Engineer: What surface does this minibinder cover on its target, the N-terminal catalytic domain-containing protein of the bacterial pyrroline-5-carboxylate reductase type?

Analyst: A stretch of helices and loops, with exposed hydrophobic side chains bordered by charged ones. All structures and binding changes here are computer predictions, with no laboratory measurement behind them.

Engineer: The target sequence is MAKISIFGGRGMIGSQIAKLFARCGNEIDIIGRDYDGHELGNIVVLAVKFPDLAPLVETHGKHFAGKIVIDITNPISFANLDELLVPQGTSNAEILAGKLLQSQVVKGFNINFSDSLATCQVKGNPASLLFASDSQEAKQAIFAALANSGAKLVDAGKLQRARLLESAGLLLINLAVSGQIQRDGGLVII

The starting binder is SVKIDDLTPDELKKYKKYLKDFIKLQKKNGKFTLDGFNVLLENVTDDPELIDKSVDVVADMMQ

A model of the two together, with the target as the first chain:
Amino acid sequence: MAKISIFGGRGMIGSQIAKLFARCGNEIDIIGRDYDGHELGNIVVLAVKFPDLAPLVETHGKHFAGKIVIDITNPISFANLDELLVPQGTSNAEILAGKLLQSQVVKGFNINFSDSLATCQVKGNPASLLFASDSQEAKQAIFAALANSGAKLVDAGKLQRARLLESAGLLLINLAVSGQIQRDGGLVII
Amino acid sequence: SVKIDDLTPDELKKYKKYLKDFIKLQKKNGKFTLDGFNVLLENVTDDPELIDKSVDVVADMMQ
């Protein structure tokens, strides 16, 4: 059992992540825009939208020292669904890790549609939850917190692979927009 | 994140035009679905009223 603090935990994706961790027996700390500086849980989920991430880190990043910080964002806009909003050769998660030197940054949840997150099901298969990080300890803590989720928990490798996960997130969004994947669909690892 | 309460009437009108231009572009790239648009919206905003208004505009354009 862990304490999970979720920025944006009332939003569409954040609330599903909160429900998932809660049904796995974890304590949930829902944080909105009015964060008062209280001590966060060991696992911090940044369930905000990409444009809100930098201001959040600038304002509250000191509170993340010693914490596992999960970046769930897809750095996208409507303007161009063929490119991410971060430069080639990096990822949003890597940029975040460079700003949060005292945190263990993890990329995760960004390739799972909200309909499948709380249930951990995709068309009758266990949802696949992939996590990339340079911290094995962080990935093990997340896997322990999600042990009863019913999901397939996948160690995706080092944080550099966030580049692949963010690209996969953009691809999946495009496939959903074109109708090739339904809201209750997604990728599964079998 | 953009909230509908933060938009003036002129900004909302510009947003609706932006959505219409976006849908027009996606139709040139192939099929477009309302369910898929909802997936995209979930990655852009948390405001349920903006989502509802955006879906309404898109649904009207798909008729």

What happens with the binder mutations Thr33Ile and Asn43Tyr?

Analyst: Predicted binding is reduced, and the complex cannot be placed reliably. Loop residue Thr33 originally hydrogen-bonds to the backbone of target Ala176, and Asn43, in helix 2, to target Asn74. Isoleucine lacks the hydroxyl and tyrosine is much bulkier, so either could be responsible.

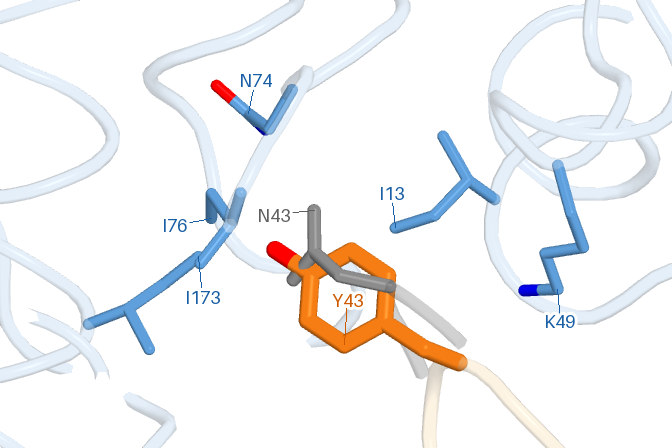
Asn43Tyr near target Asn74, Ile76 and Ile173, with the old side chain gray, the new orange and the target blue. Here and below, any dashes link polar atoms that lie close in one sampled model; the description keeps to bonds found in a majority of the models.

Engineer: And Leu40Tyr with Pro48Lys?

Analyst: Predicted affinity rises sharply, making this the running best. Leu40 touches target Phe78, Leu81, Ile173 and Val177; tyrosine keeps only Phe78, a suitable aromatic partner. In helix 3, Lys48 reaches target Gly11 and Met12, where proline has no lasting contact. The binder shifts, its Gln26 and Lys31 gaining hydrogen bonds to the backbone of target Val177 and Ser178. Neither mutation can take sole credit.

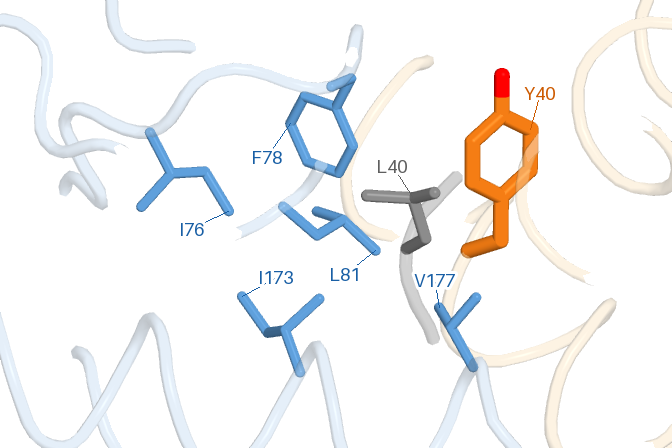
Leu40Tyr among target Phe78, Leu81, Ile173 and Val177.

Engineer: On that background, what about Gln26Met and Asn43Glu?

Analyst: Predicted binding is essentially unchanged, so the running best stays. In helix 1, methionine trades Gln26's hydrogen bond for packing against target Val177 and Ser178. Glu43 lies against target Phe78 and Ile173, as asparagine now does, so a negative charge seems tolerable there.

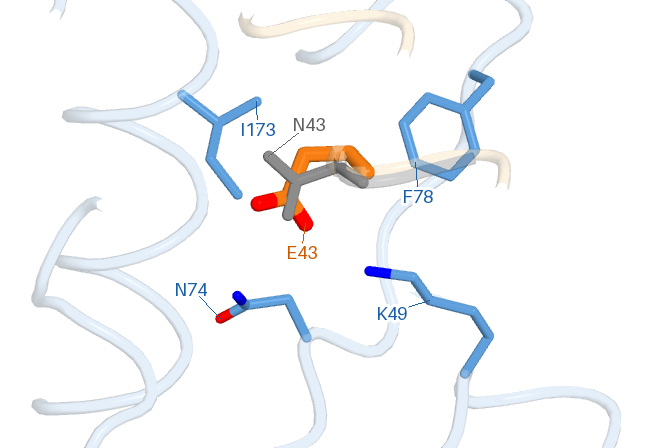
Asn43Glu beside target Phe78 and Ile173.

Engineer: How do Asn38Gln and Asp52Leu fare?

Analyst: Predicted binding is improved, and both are carried into the new running best. Gln38, in helix 2, keeps asparagine's hydrogen bond and packing with target Arg183. Binder Asp52 only grazes target Met12, whereas leucine rests against it. A hydrophobic partner for methionine is a plausible explanation, although neither mutation appears alone.

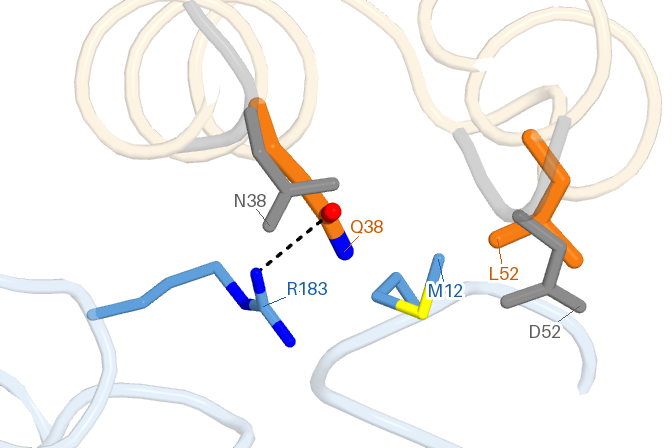
Asn38Gln and Asp52Leu with target Arg183 and Met12.

Engineer: What do Leu25Phe and Asn43Phe do?

Analyst: Predicted binding is much weaker. Leu25, in helix 1, nestles against target Asn80, Leu81 and Val177; phenylalanine exchanges Asn80 for Phe78. Phe43 swaps target Ile173 for Ile76, and binder Asp35 loses its salt bridge to target Arg183. Two added rings may crowd the patch around Phe78.

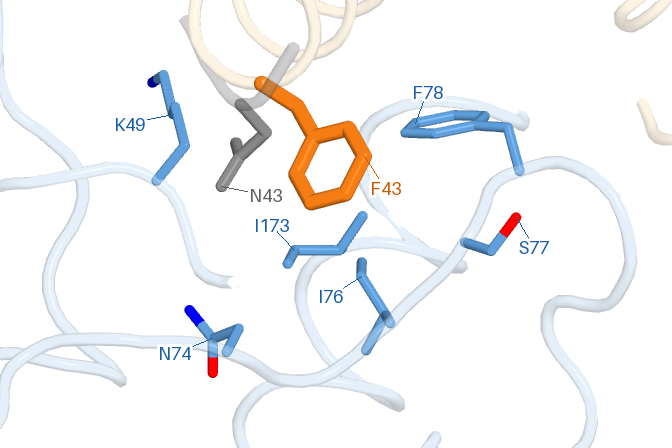
Asn43Phe near target Ile76, Phe78 and Ile173.

Engineer: Suppose Leu25Phe comes with Asp46Gly.

Analyst: That variant badly underperforms in silico, with no trustworthy binding arrangement. Besides the change at Leu25, it removes the salt bridge from loop residue Asp46 to target Lys49. Glycine has no charge and may also loosen the loop.

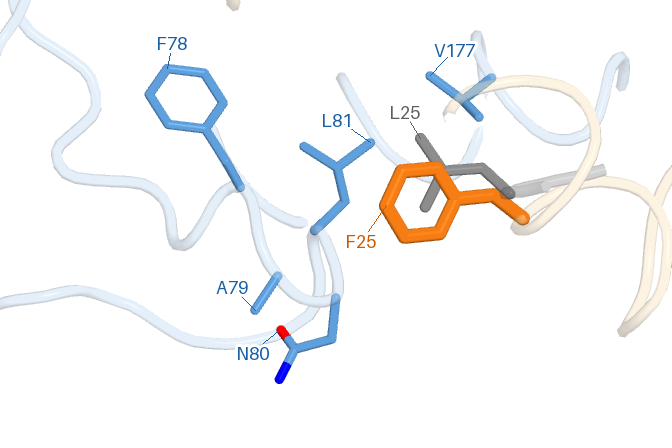
Leu25Phe near target Asn80, Leu81 and Val177.

Engineer: What about Phe22Thr with Tyr40His?

Analyst: Predicted affinity falls steeply, and the binder's placement becomes uncertain. In the running best, Phe22 in helix 1 touches target Val177, and Tyr40 touches target Phe78. Both replacements are smaller and more polar, probably covering those hydrophobic residues less well.

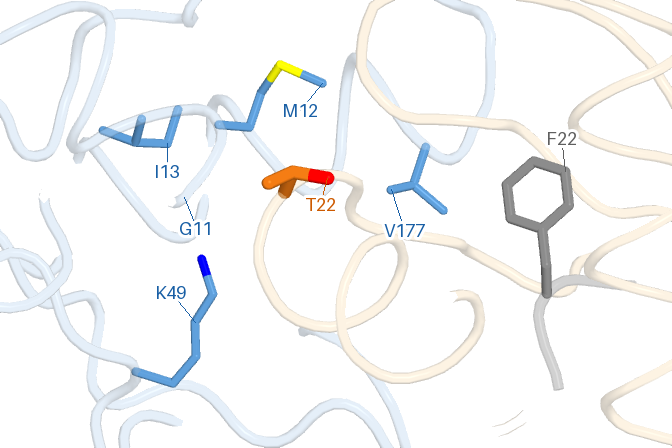
Phe22Thr overlaid on the running best's pose, with target Met12, Lys49 and Val177 drawn.

Engineer: And Leu25Phe with Val58Ala?

Analyst: The pair is predicted to be harmful. Phe25 gains target Ala79 but leaves Val177, and binder Gln26 loses its hydrogen bond to that valine's backbone. Position 58, in helix 3, has no persistent target contact either way. Suspicion falls on the ring, though alanine could affect the binder's own fold.

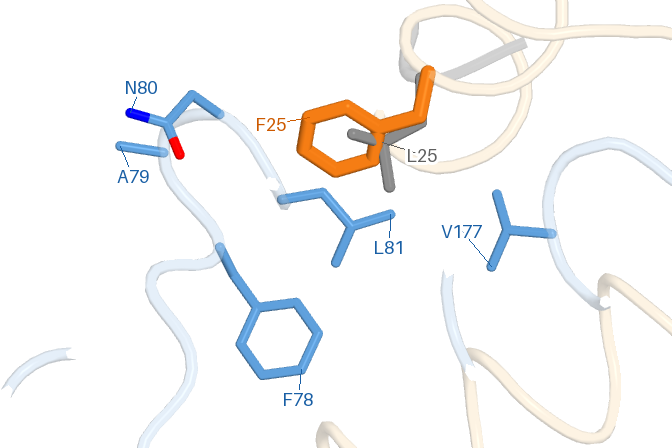
Leu25Phe beside target Ala79, Asn80, Leu81 and Val177.

Engineer: How does Thr33His with Lys48Trp compare?

Analyst: Predicted binding is greatly reduced. Thr33 now only brushes the target, while histidine hydrogen-bonds to the backbone of target Ser178. Trp48 keeps lysine's contacts and adds a bond to the backbone of target Arg10. However, binder Lys31 loses its backbone bond to Ser178, and binder Leu25 leaves target Val177. The new contacts may come at the expense of the existing fit.

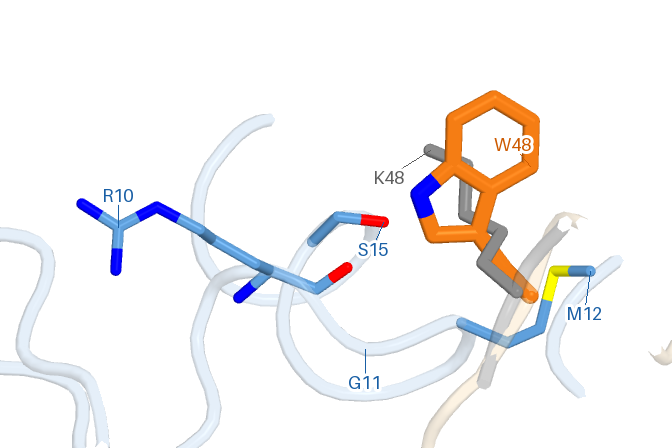
Lys48Trp beside target Arg10, Gly11 and Met12.

Engineer: What comes of Val44Ile and Thr45Trp?

Analyst: Predicted affinity falls. At the end of helix 2, isoleucine touches target Phe78 just as valine does, and in the adjoining loop tryptophan skims target Lys49 just as threonine does. Binder Gln38 loses its hydrogen bond to target Arg183, but other polar contacts form, so the cause is unclear.

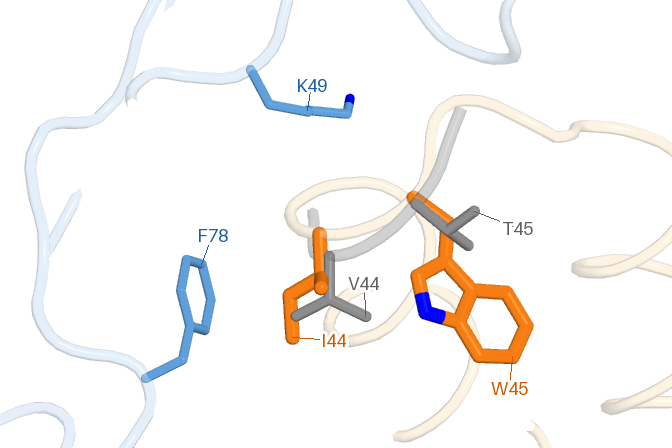
Val44Ile and Thr45Trp with target Phe78 and Lys49.

Engineer: And Asp35Glu with Glu42Leu, both in helix 2?

Analyst: This is predicted to be very harmful, and no dependable complex emerges. Asp35 forms a salt bridge with target Arg183 and hydrogen-bonds to its backbone; glutamate keeps the charge but may overreach. Glu42 hydrogen-bonds to target Ser114, which a leucine side chain cannot do.

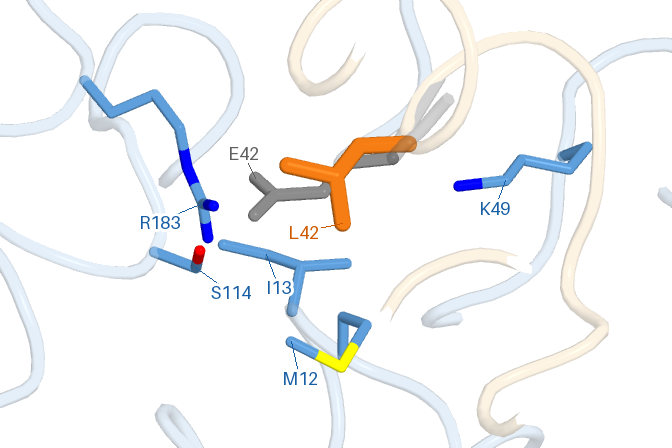
Glu42Leu near target Met12, Ser114 and Arg183.

Engineer: What about Thr45Lys and Leu52Phe?

Analyst: Predicted binding is far weaker. Lys45 loses threonine's faint contact with target Lys49, perhaps through charge repulsion. Phe52 still touches target Met12, as leucine does. The salt bridge to target Arg183 passes from binder Asp35 to Glu42, suggesting a rearrangement, but the contacts do not readily explain so large a drop.

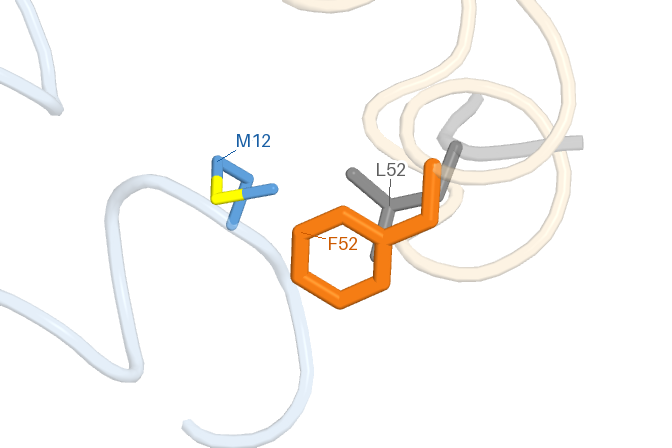
Leu52Phe beside target Met12.

Engineer: How do Gly36Phe and Asn43Lys turn out?

Analyst: Predicted affinity drops heavily, leaving the binding position unresolved. Gly36, in helix 2, sits just within reach of target Ala176 and Val177, where a ring may not fit. Lysine puts a long, positive side chain where Asn43 meets hydrophobic target Phe78 and Ile173.

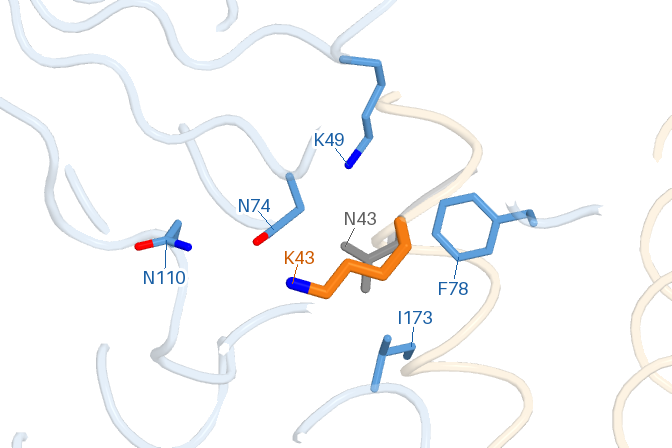
Asn43Lys near target Lys49, Phe78 and Ile173.

Engineer: And Asn29Tyr with Ile51Tyr?

Analyst: The variant underperforms in silico by a wide margin. Asn29, in helix 1, hardly reaches the target, whereas tyrosine hydrogen-bonds to target Asp82 and the backbone of Leu81. Tyr51 keeps isoleucine's contact with target Met12. Yet binder Leu52 loses Met12, Asn43 loses target Ile173, and the Asp35 salt bridge breaks, so the rings may displace more useful contacts.

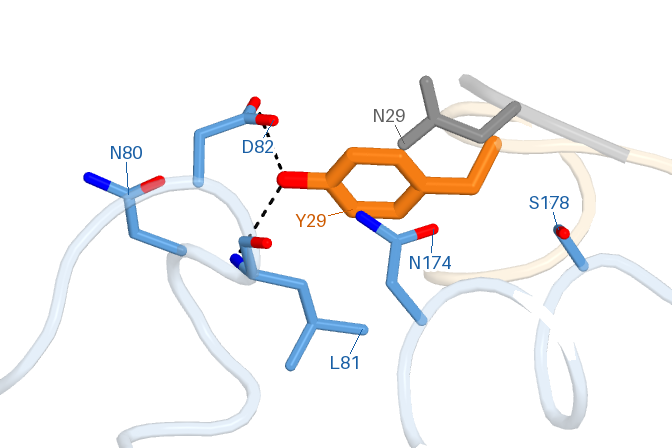
Asn29Tyr near target Asn80, Leu81 and Asp82.

Engineer: What if Gln38Asn accompanies Tyr40Thr?

Analyst: Predicted binding is sharply reduced, with no convincing docked structure. Asparagine at 38 already bonds to target Arg183 in an earlier running best. That makes Thr40 the likelier cause, since it is probably too short to replace tyrosine against target Phe78.

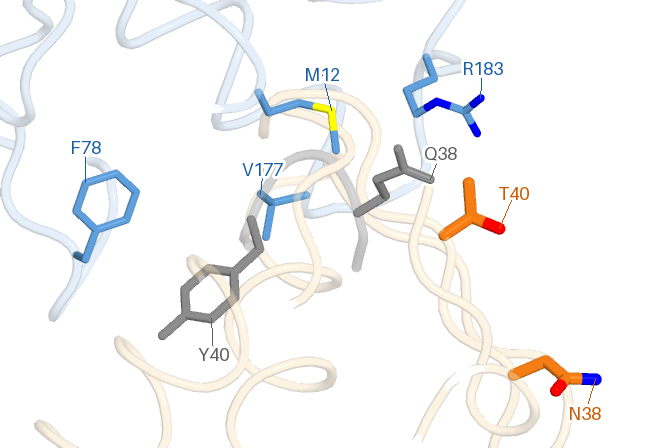
Gln38Asn and Tyr40Thr overlaid on the running best's pose, with target Arg183 and Phe78 drawn.

Engineer: And Leu25Arg with Leu52Met?

Analyst: Predicted affinity falls a long way. Arg25 touches only target Phe78, giving up leucine's contacts with Asn80, Leu81 and Val177, and binder Asn43 loses target Ile173. Met52 retains target Met12. A charge on that largely hydrophobic patch seems the more likely problem.

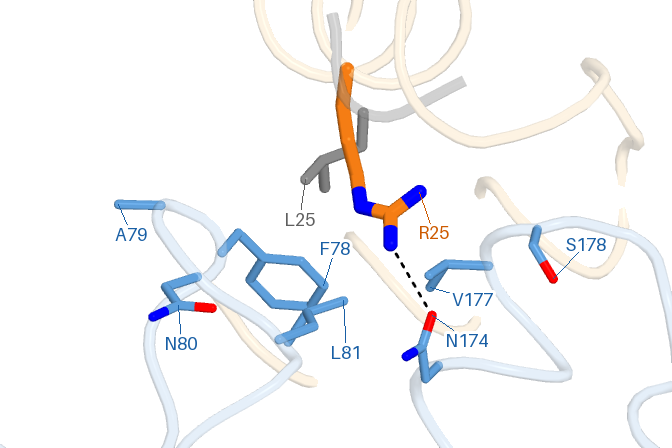
Leu25Arg near target Phe78, Leu81 and Val177.

Engineer: What do Gly36Leu and Gln38Thr give?

Analyst: Much weaker predicted binding, and an unreliable pose. Like phenylalanine, leucine adds bulk where Gly36 approaches target Ala176 and Val177. Threonine may also be too short to keep Gln38's hydrogen bond to target Arg183.

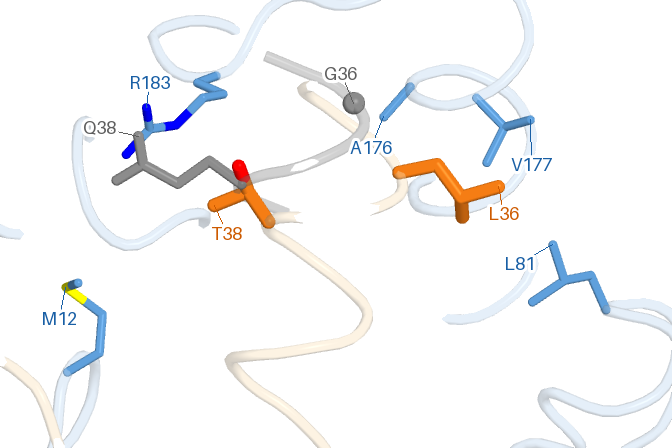
Gly36Leu and Gln38Thr with target Ala176, Val177 and Arg183.

Engineer: And Glu42Lys with Lys48Ile?

Analyst: Together they are predicted to be severely harmful, and the model settles on no clear arrangement. Lys42 reverses the charge of the glutamate that bonds to target Ser114, near positive Lys49 and Arg183. Branched isoleucine may also fit target Gly11 and Met12 less well than flexible Lys48.

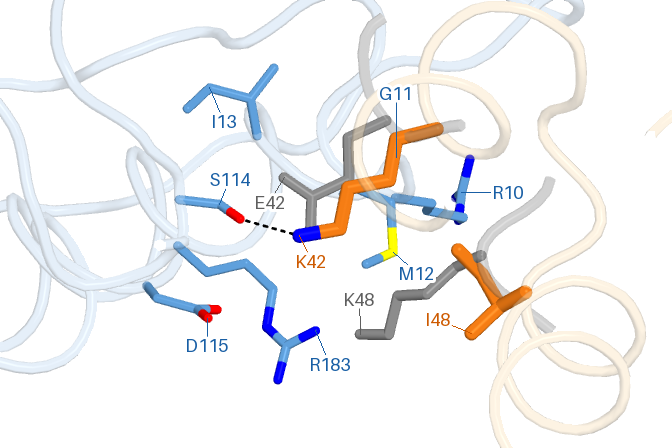
Glu42Lys and Lys48Ile with target Gly11, Met12, Ser114 and Arg183.

Engineer: Which design is best overall?

Analyst: The one carrying Asn38Gln, Leu40Tyr, Pro48Lys and Asp52Leu. It far outperforms the start in silico, with a confidently modelled interface.

Its sequence is SVKIDDLTPDELKKYKKYLKDFIKLQKKNGKFTLDGFQVYLENVTDDKELILKSVDVVADMMQ

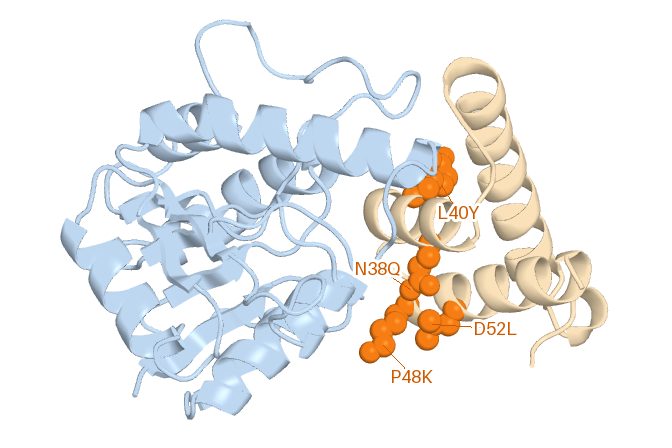
The final complex, with the target pale blue, the binder pale orange and the changed side chains as orange spheres.

Engineer: So what does this target want from a binder?

Analyst: The predictions favor covering two hydrophobic areas. Binder Phe22, Leu25, Tyr40 and Val44 meet the target's Phe78, Leu81 and Val177 patch, while Ile51, Leu52 and the long Lys48 side chain meet target Met12. Polar contacts surround them: binder Asp35 and Gln38 with target Arg183, Glu42 with target Ser114, Asp46 with target Lys49, and Gln26 and Lys31 with the target backbone.

They favor keeping glycine at binder position 36, asparagine or glutamate at 43, and acids at 35, 42 and 46. They argue against rings or positive charge at 25 and 43, and smaller polar residues at 22 and 40. Because the mutations come in pairs, these preferences are inferences, but extra bulk that adds contacts while disturbing established ones repeatedly goes with weaker predicted binding.